An aspartate on one helix of the target, a type II toxin-antitoxin system RelE family toxin from Desulfovibrionaceae, sat where an acidic patch met a hydrophobic one. The binder, an antibody Fv, began with its CDR-H3 loop laid across that residue.

Target sequence: MVRIEILKKAHRQLGKLPAAESDAIDDAIDALPSWPNCRNVKKLTDRAGYRLRAGAYRVFFQVEDGKVVITEVKKRNERTY

Starting heavy and light chains: VH: EVKLVESGGGLVKPGGSLKLSCAASGFTVSSYDMSWVRQTADKRLEWVASIYYDGSIYYSGSVKGRFTISRDIARNILYLQMSSLRSEDTAMYYCARYLRYLPSKFHWGQGTLVTVSS VL: DVVVTQTPLSLPVSLGDQASISCRSSEVDVDSQGYYFIEWYLQKPGQSPKLLIYKAEFQAPGVPDRFSGSGSGTDFTLKISRVEAEDLGVYYCFDKSPSSSKFGGGTKLEIK

Numbering is sequential along each chain. Every structure and every statement about binding here came from computed predictions, with nothing measured.

That aspartate was target D26. Heavy-chain R100 formed salt bridges with it and with target D27 and D30, while heavy-chain Y101 and L102 reached the hydrophobic surface alongside. The light chain covered target E5 to K16. This design was the first baseline.

## Variant 1: heavy-chain 32 and 106, light-chain 54 and 60

The sequence containing heavy-chain Y32S and F106I with light-chain Y54R and A60Y was predicted to bind more loosely, and was dropped. No reliable complex emerged. Previously, heavy-chain Y32 had hydrogen-bonded to target D27, and light-chain Y54 to the backbone of target H11. Serine may have been too short, and arginine unwelcome near target K8, R12 and K16, but neither was tested alone.

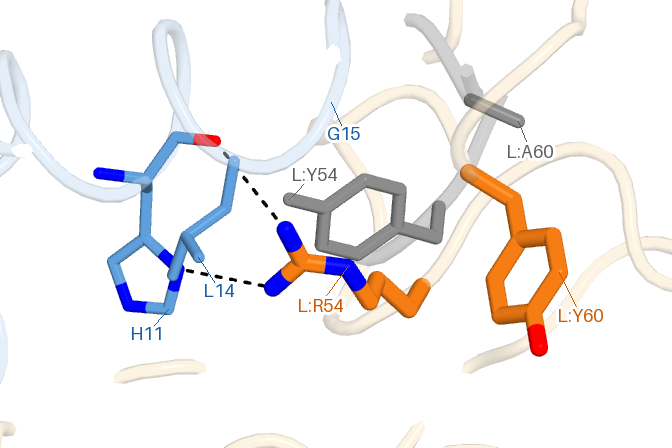
Light-chain Y54R and A60Y near target H11, L14 and G15, with old side chains gray, new ones orange and target residues blue. Each close-up shows one of several predicted models, with close polar atoms joined by dashes; some don't hold up in repeat predictions, and the text doesn't count them.

## Variant 2: heavy-chain 99, light-chain 32, 54 and 60

The predicted effect of heavy-chain L99I with light-chain S32I, Y54H and A60S was detrimental, so the baseline stayed. Heavy-chain L99 had rested against target S22 and D26, whereas isoleucine found no lasting contact. Light-chain H54 only grazed target H11. Heavy-chain R100 also lost target D30, and Y101 its backbone hydrogen bond to target D26, suggesting that CDR-H3 sat less well.

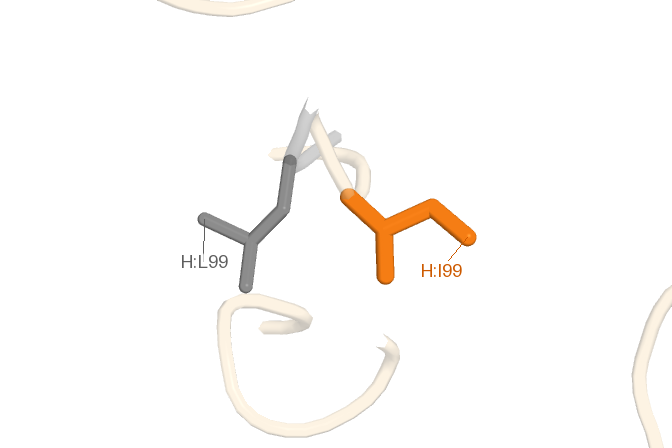
Heavy-chain L99I, with the old binder laid onto the new pose and no target residue near enough to draw.

## Variant 3: light-chain 32

Light-chain S32I alone destabilized the modelled complex and was discarded. Serine in CDR-L1 had only brushed target R3, and isoleucine packed against target E5. Despite gains elsewhere, heavy-chain R100 stopped packing on target D30, and L102 on target S22. A small polar residue probably suited this charged edge better than a hydrophobic one.

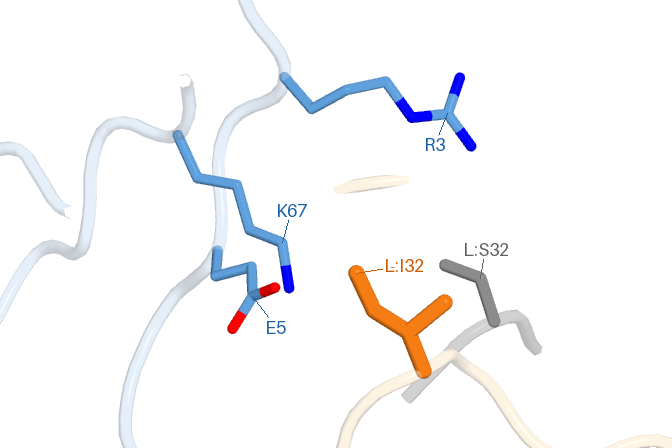
Light-chain S32I beside target R3, E5 and K67.

## Variant 4: heavy-chain 97, 99 and 100

Heavy-chain R97Y, L99T and R100I went in together, and predicted affinity fell sharply. No dependable pose was found, and the baseline stood. Heavy-chain R97 had paired with target D23, and R100 with target D26, D27 and D30. Removing both positive charges from an acidic face was a plausible cause, although L99T may have contributed.

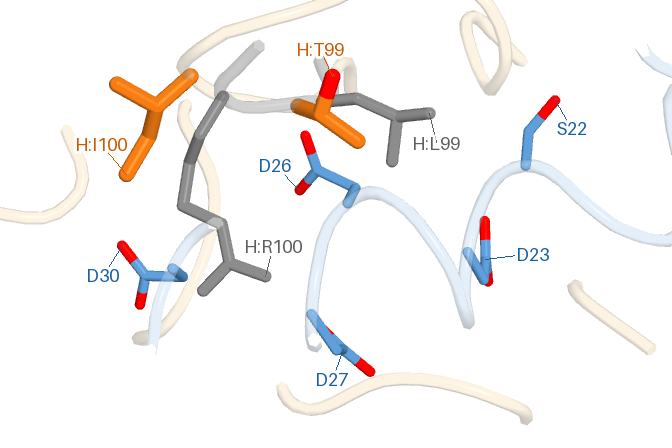
Heavy-chain R100I and L99T laid onto the earlier pose, with target S22, D23, D26, D27 and D30.

## Variant 5: heavy-chain 97, 100 and 101, light-chain 54

With heavy-chain R97H, R100K and Y101F plus light-chain Y54H, the binder was predicted to grip far worse, and none was kept. Again the complex could not be modelled with confidence. Lysine preserves charge but lacks arginine's broad hydrogen-bonding head, and phenylalanine lacks the hydroxyl that heavy-chain Y101 could offer target D30. Conservative-looking changes can thus remove specific chemistry, though the cost could not be divided among them.

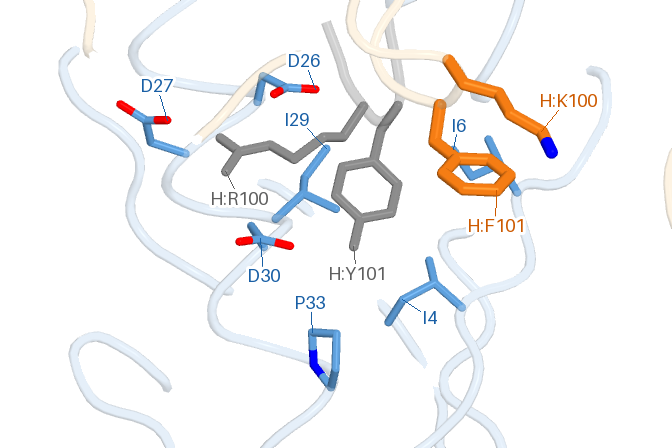
Heavy-chain Y101F and R100K laid onto the earlier pose, with target I4, I6, D26, D27, I29, D30 and P33.

## Variant 6: heavy-chain 29, 102 and 105, light-chain 61

Introduced into the baseline, heavy-chain V29I, L102I and K105N with light-chain P61V produced a large predicted gain, and all were carried forward. Heavy-chain 102 traded target L14 for L17 and I25 while keeping S22 and D26, and heavy-chain P103 took over packing on target L14. Light-chain V61 settled against target G15 and A19, which proline had only skimmed. Light-chain Y35 added a hydrogen bond to the backbone of target I6 and packing on K8.

Heavy-chain 29 and 105 had no stable contacts before or after, so a better hydrophobic fit at the other positions seemed the likeliest explanation.

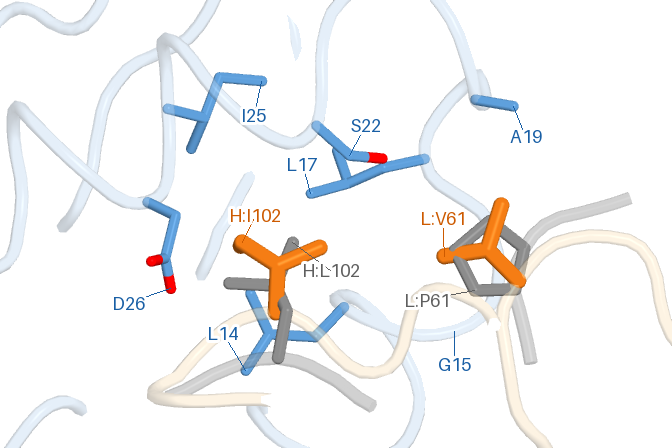
Heavy-chain L102I and light-chain P61V among target L14, G15, L17, A19, S22, I25 and D26.

## Variant 7: heavy-chain 104, light-chain 29 and 33

The sequence containing heavy-chain S104T with light-chain D29R and Q33N bound more tightly in the prediction and became the baseline. The contacts did not explain why. Light-chain N33 still packed on target E5 but lacked glutamine's hydrogen bond to the backbone of target I6. Heavy-chain 104 remained at the fringe of target S22, and light-chain 29 had no lasting partner.

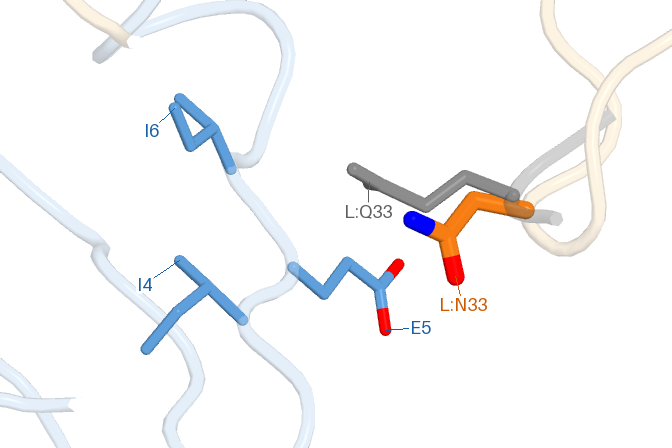
Light-chain Q33N next to target I4, E5 and I6.

## Variant 8: heavy-chain 103

The computed effect of heavy-chain P103L was strongly detrimental, so proline stayed. It had packed against target L14, and leucine did not. Heavy-chain R100 also lost its salt bridges to target D26 and D27, and new contacts from heavy-chain Y32, L99 and T104 did not compensate. Proline restricts the backbone, so it probably held CDR-H3 in a shape that aimed R100 at the aspartates.

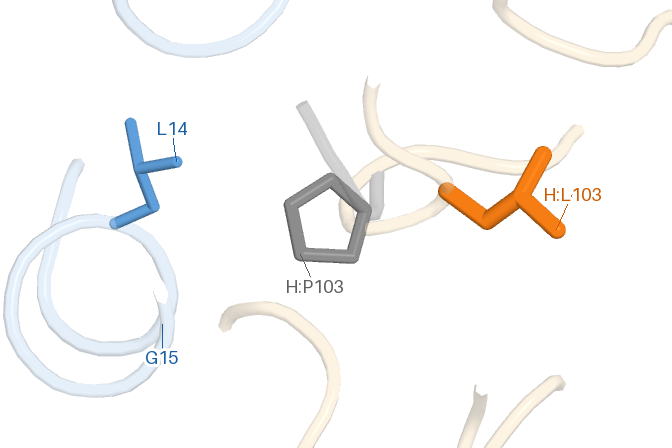
Heavy-chain P103L near target L14 and G15.

## Variant 9: heavy-chain 102, light-chain 33 and 61

Heavy-chain I102L with light-chain N33Q and V61P, all returns to starting residues, greatly destabilized the predicted complex and were not retained. Heavy-chain L102 moved from target L17 back to L14, which heavy-chain P103 no longer touched. Light-chain P61 packed on target L17 and S22 instead of G15 and A19, and Q33 hydrogen-bonded to the backbone of target I4. The loss supported the earlier changes as a group, without singling one out.

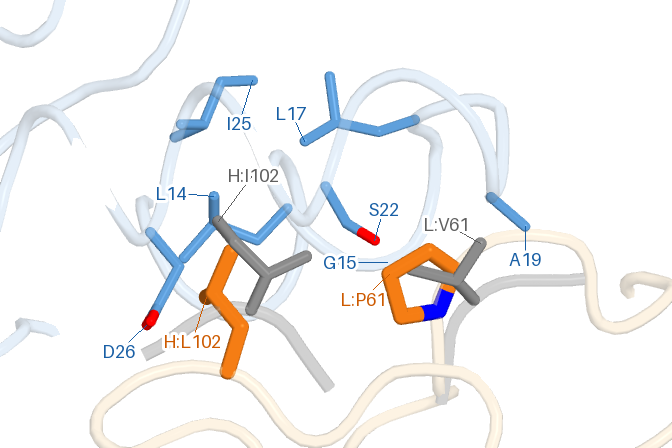
Heavy-chain I102L and light-chain V61P with target L14, G15, L17, A19, S22, I25 and D26.

## Variant 10: heavy-chain 32, light-chain 35, 55 and 59

The binder took heavy-chain Y32N with light-chain Y35K, K55S and Q59T, and its expected affinity fell, leaving the baseline in place. Heavy-chain 32 lost its hydrogen bond, by then to target D26. Light-chain K35 reproduced neither tyrosine's bond to the backbone of target I6 nor its packing on K8 and H11, and light-chain S55 fell short of target H11. Uncovering that histidine may have mattered, though CDR-H3 also lost packing on target L14 and L17.

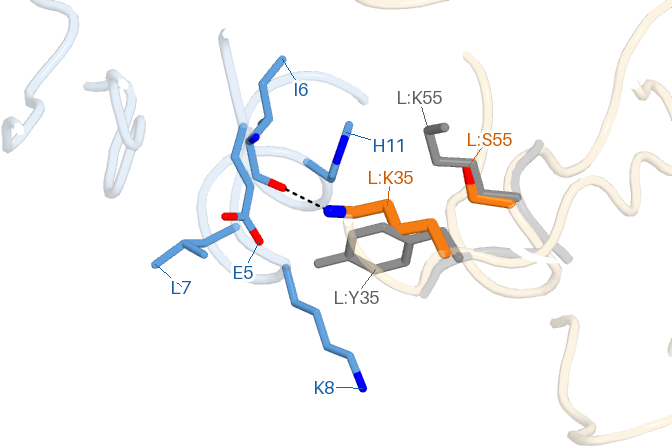
Light-chain Y35K and K55S facing target E5, I6, L7, K8 and H11.

## Variant 11: heavy-chain 32 and 102, light-chain 33

With heavy-chain Y32W and I102L plus light-chain N33F, the modelled grip was worse, and the variant was set aside. Heavy-chain W32 lost tyrosine's hydrogen bond to target D26, and light-chain D65 its salt bridge to target K16. Yet light-chain F33 spread over target R3, I4 and E5, and heavy-chain L102 added target L14 while keeping L17. Broader contact did not ensure better predicted binding.

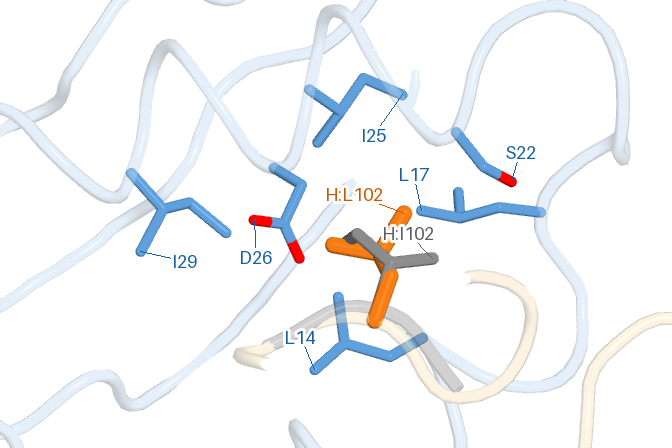
Heavy-chain I102L among target L14, L17, S22, I25, D26 and I29.

## Variant 12: heavy-chain 97 and 101, light-chain 33

Added to the baseline, heavy-chain R97S and Y101W with light-chain N33S produced a large predicted loss and were rejected. Heavy-chain W101 kept tyrosine's contacts, including the hydrogen bond to target D30, and also reached target P33. However, heavy-chain S97 could not replace the salt bridge to target D23, light-chain S33 hardly met target E5, and heavy-chain P103 left target L14. Tryptophan was therefore not necessarily the cause.

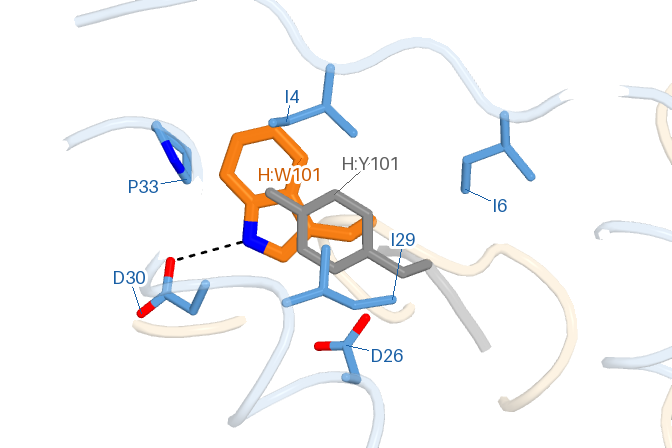
Heavy-chain Y101W against target I4, I6, D26, I29, D30 and P33.

## Variant 13: heavy-chain 102, light-chain 58 and 61

The sequence containing heavy-chain I102Q with light-chain F58Y and V61N was predicted to bind far more loosely and went no further. It gave no trustworthy pose. Heavy-chain I102 had packed on target L17 and I25, and light-chain V61 on target G15 and A19, so polar amides probably suited these surfaces poorly. The part played by light-chain 58, previously against target K8, H11 and R12, was unresolved.

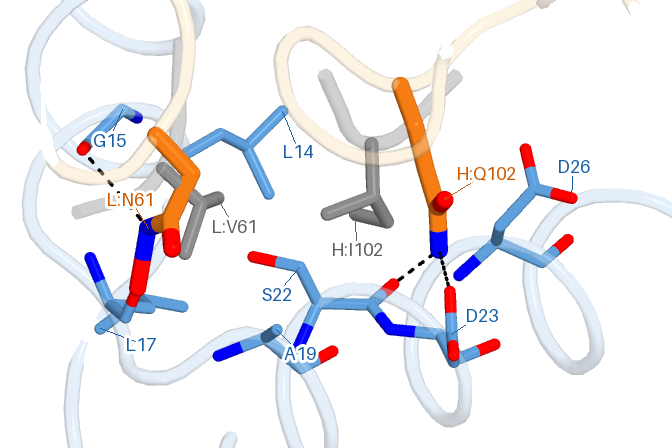
Heavy-chain I102Q and light-chain V61N with target L14, G15, L17, A19, S22, D23 and D26.

## Variant 14: heavy-chain 102

The predicted effect of heavy-chain I102V was favorable, making it the new baseline. Valine kept isoleucine's packing on target L17, S22, I25 and D26, and the backbone hydrogen bond to D26, so the contacts offered no explanation. Being one carbon smaller with the same beta branch, it may have fitted with less crowding.

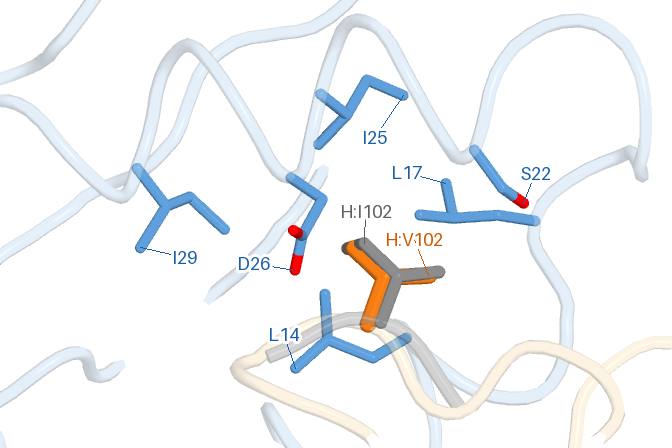
Heavy-chain I102V with target L14, L17, S22, I25, D26 and I29.

## Variant 15: heavy-chain 102

Heavy-chain V102L greatly destabilized the computed complex, so valine stayed. Leucine again reached target L14 and gave up L17, while light-chain N33 gained a hydrogen bond to the backbone of target I4. As a lone change, it isolated the cost of leucine. The order of the variants here, with valine ahead of isoleucine and far ahead of leucine, suggested that the site preferred a compact, beta-branched side chain.

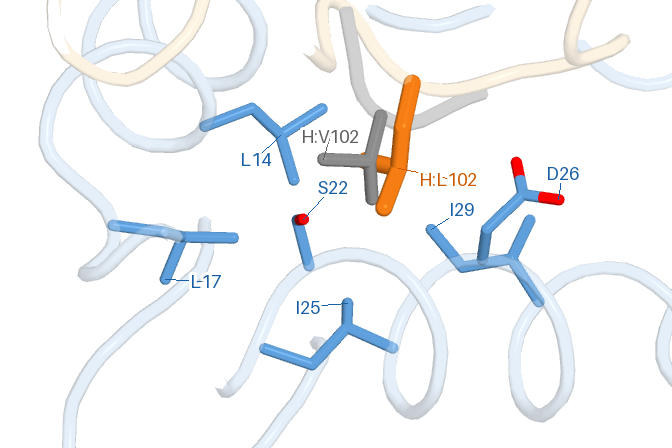
Heavy-chain V102L with target L14, L17, S22, I25, D26 and I29.

## What the predictions favored

Variant 14 was the best overall, with a confidently modelled interface and far better predicted binding than the start. It carried heavy-chain V29I, L102V, S104T and K105N, and light-chain D29R, Q33N and P61V.

Final sequences: VH: EVKLVESGGGLVKPGGSLKLSCAASGFTISSYDMSWVRQTADKRLEWVASIYYDGSIYYSGSVKGRFTISRDIARNILYLQMSSLRSEDTAMYYCARYLRYVPTNFHWGQGTLVTVSS VL: DVVVTQTPLSLPVSLGDQASISCRSSEVRVDSNGYYFIEWYLQKPGQSPKLLIYKAEFQAVGVPDRFSGSGSGTDFTLKISRVEAEDLGVYYCFDKSPSSSKFGGGTKLEIK

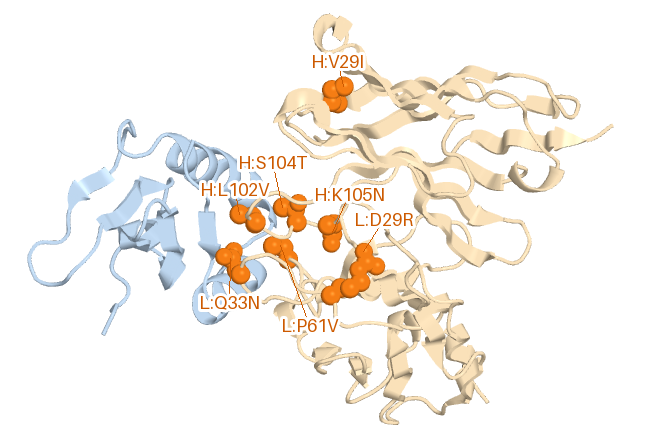
The whole final complex, with the target pale blue, the binder pale orange and side chains that differ from the start as orange spheres.

The predictions favored a CDR-H3 with arginine at heavy-chain 100 for target D26, D27 and D30, and tyrosine at 101 to cover target I4, I6 and I29 while hydrogen-bonding to D30. Single changes gave the firmest evidence: valine at heavy-chain 102 against target L17 and I25, proline at 103 against target L14, and serine at light-chain 32, which in the final model hydrogen-bonded to target R3.

Elsewhere, the favored design placed light-chain Y35, Y54, K55 and F58 around target H11, and V61 over target G15 and A19. Acidic light-chain E57 and D65 paired with target K8 and K16.

The clearest things to avoid were leucine at heavy-chain 102 or 103 and isoleucine at light-chain 32. On the weaker evidence of combined changes, the predictions also disfavored replacing heavy-chain R97 or R100, removing the tyrosines beside target H11, and putting polar side chains at heavy-chain 102 and light-chain 61.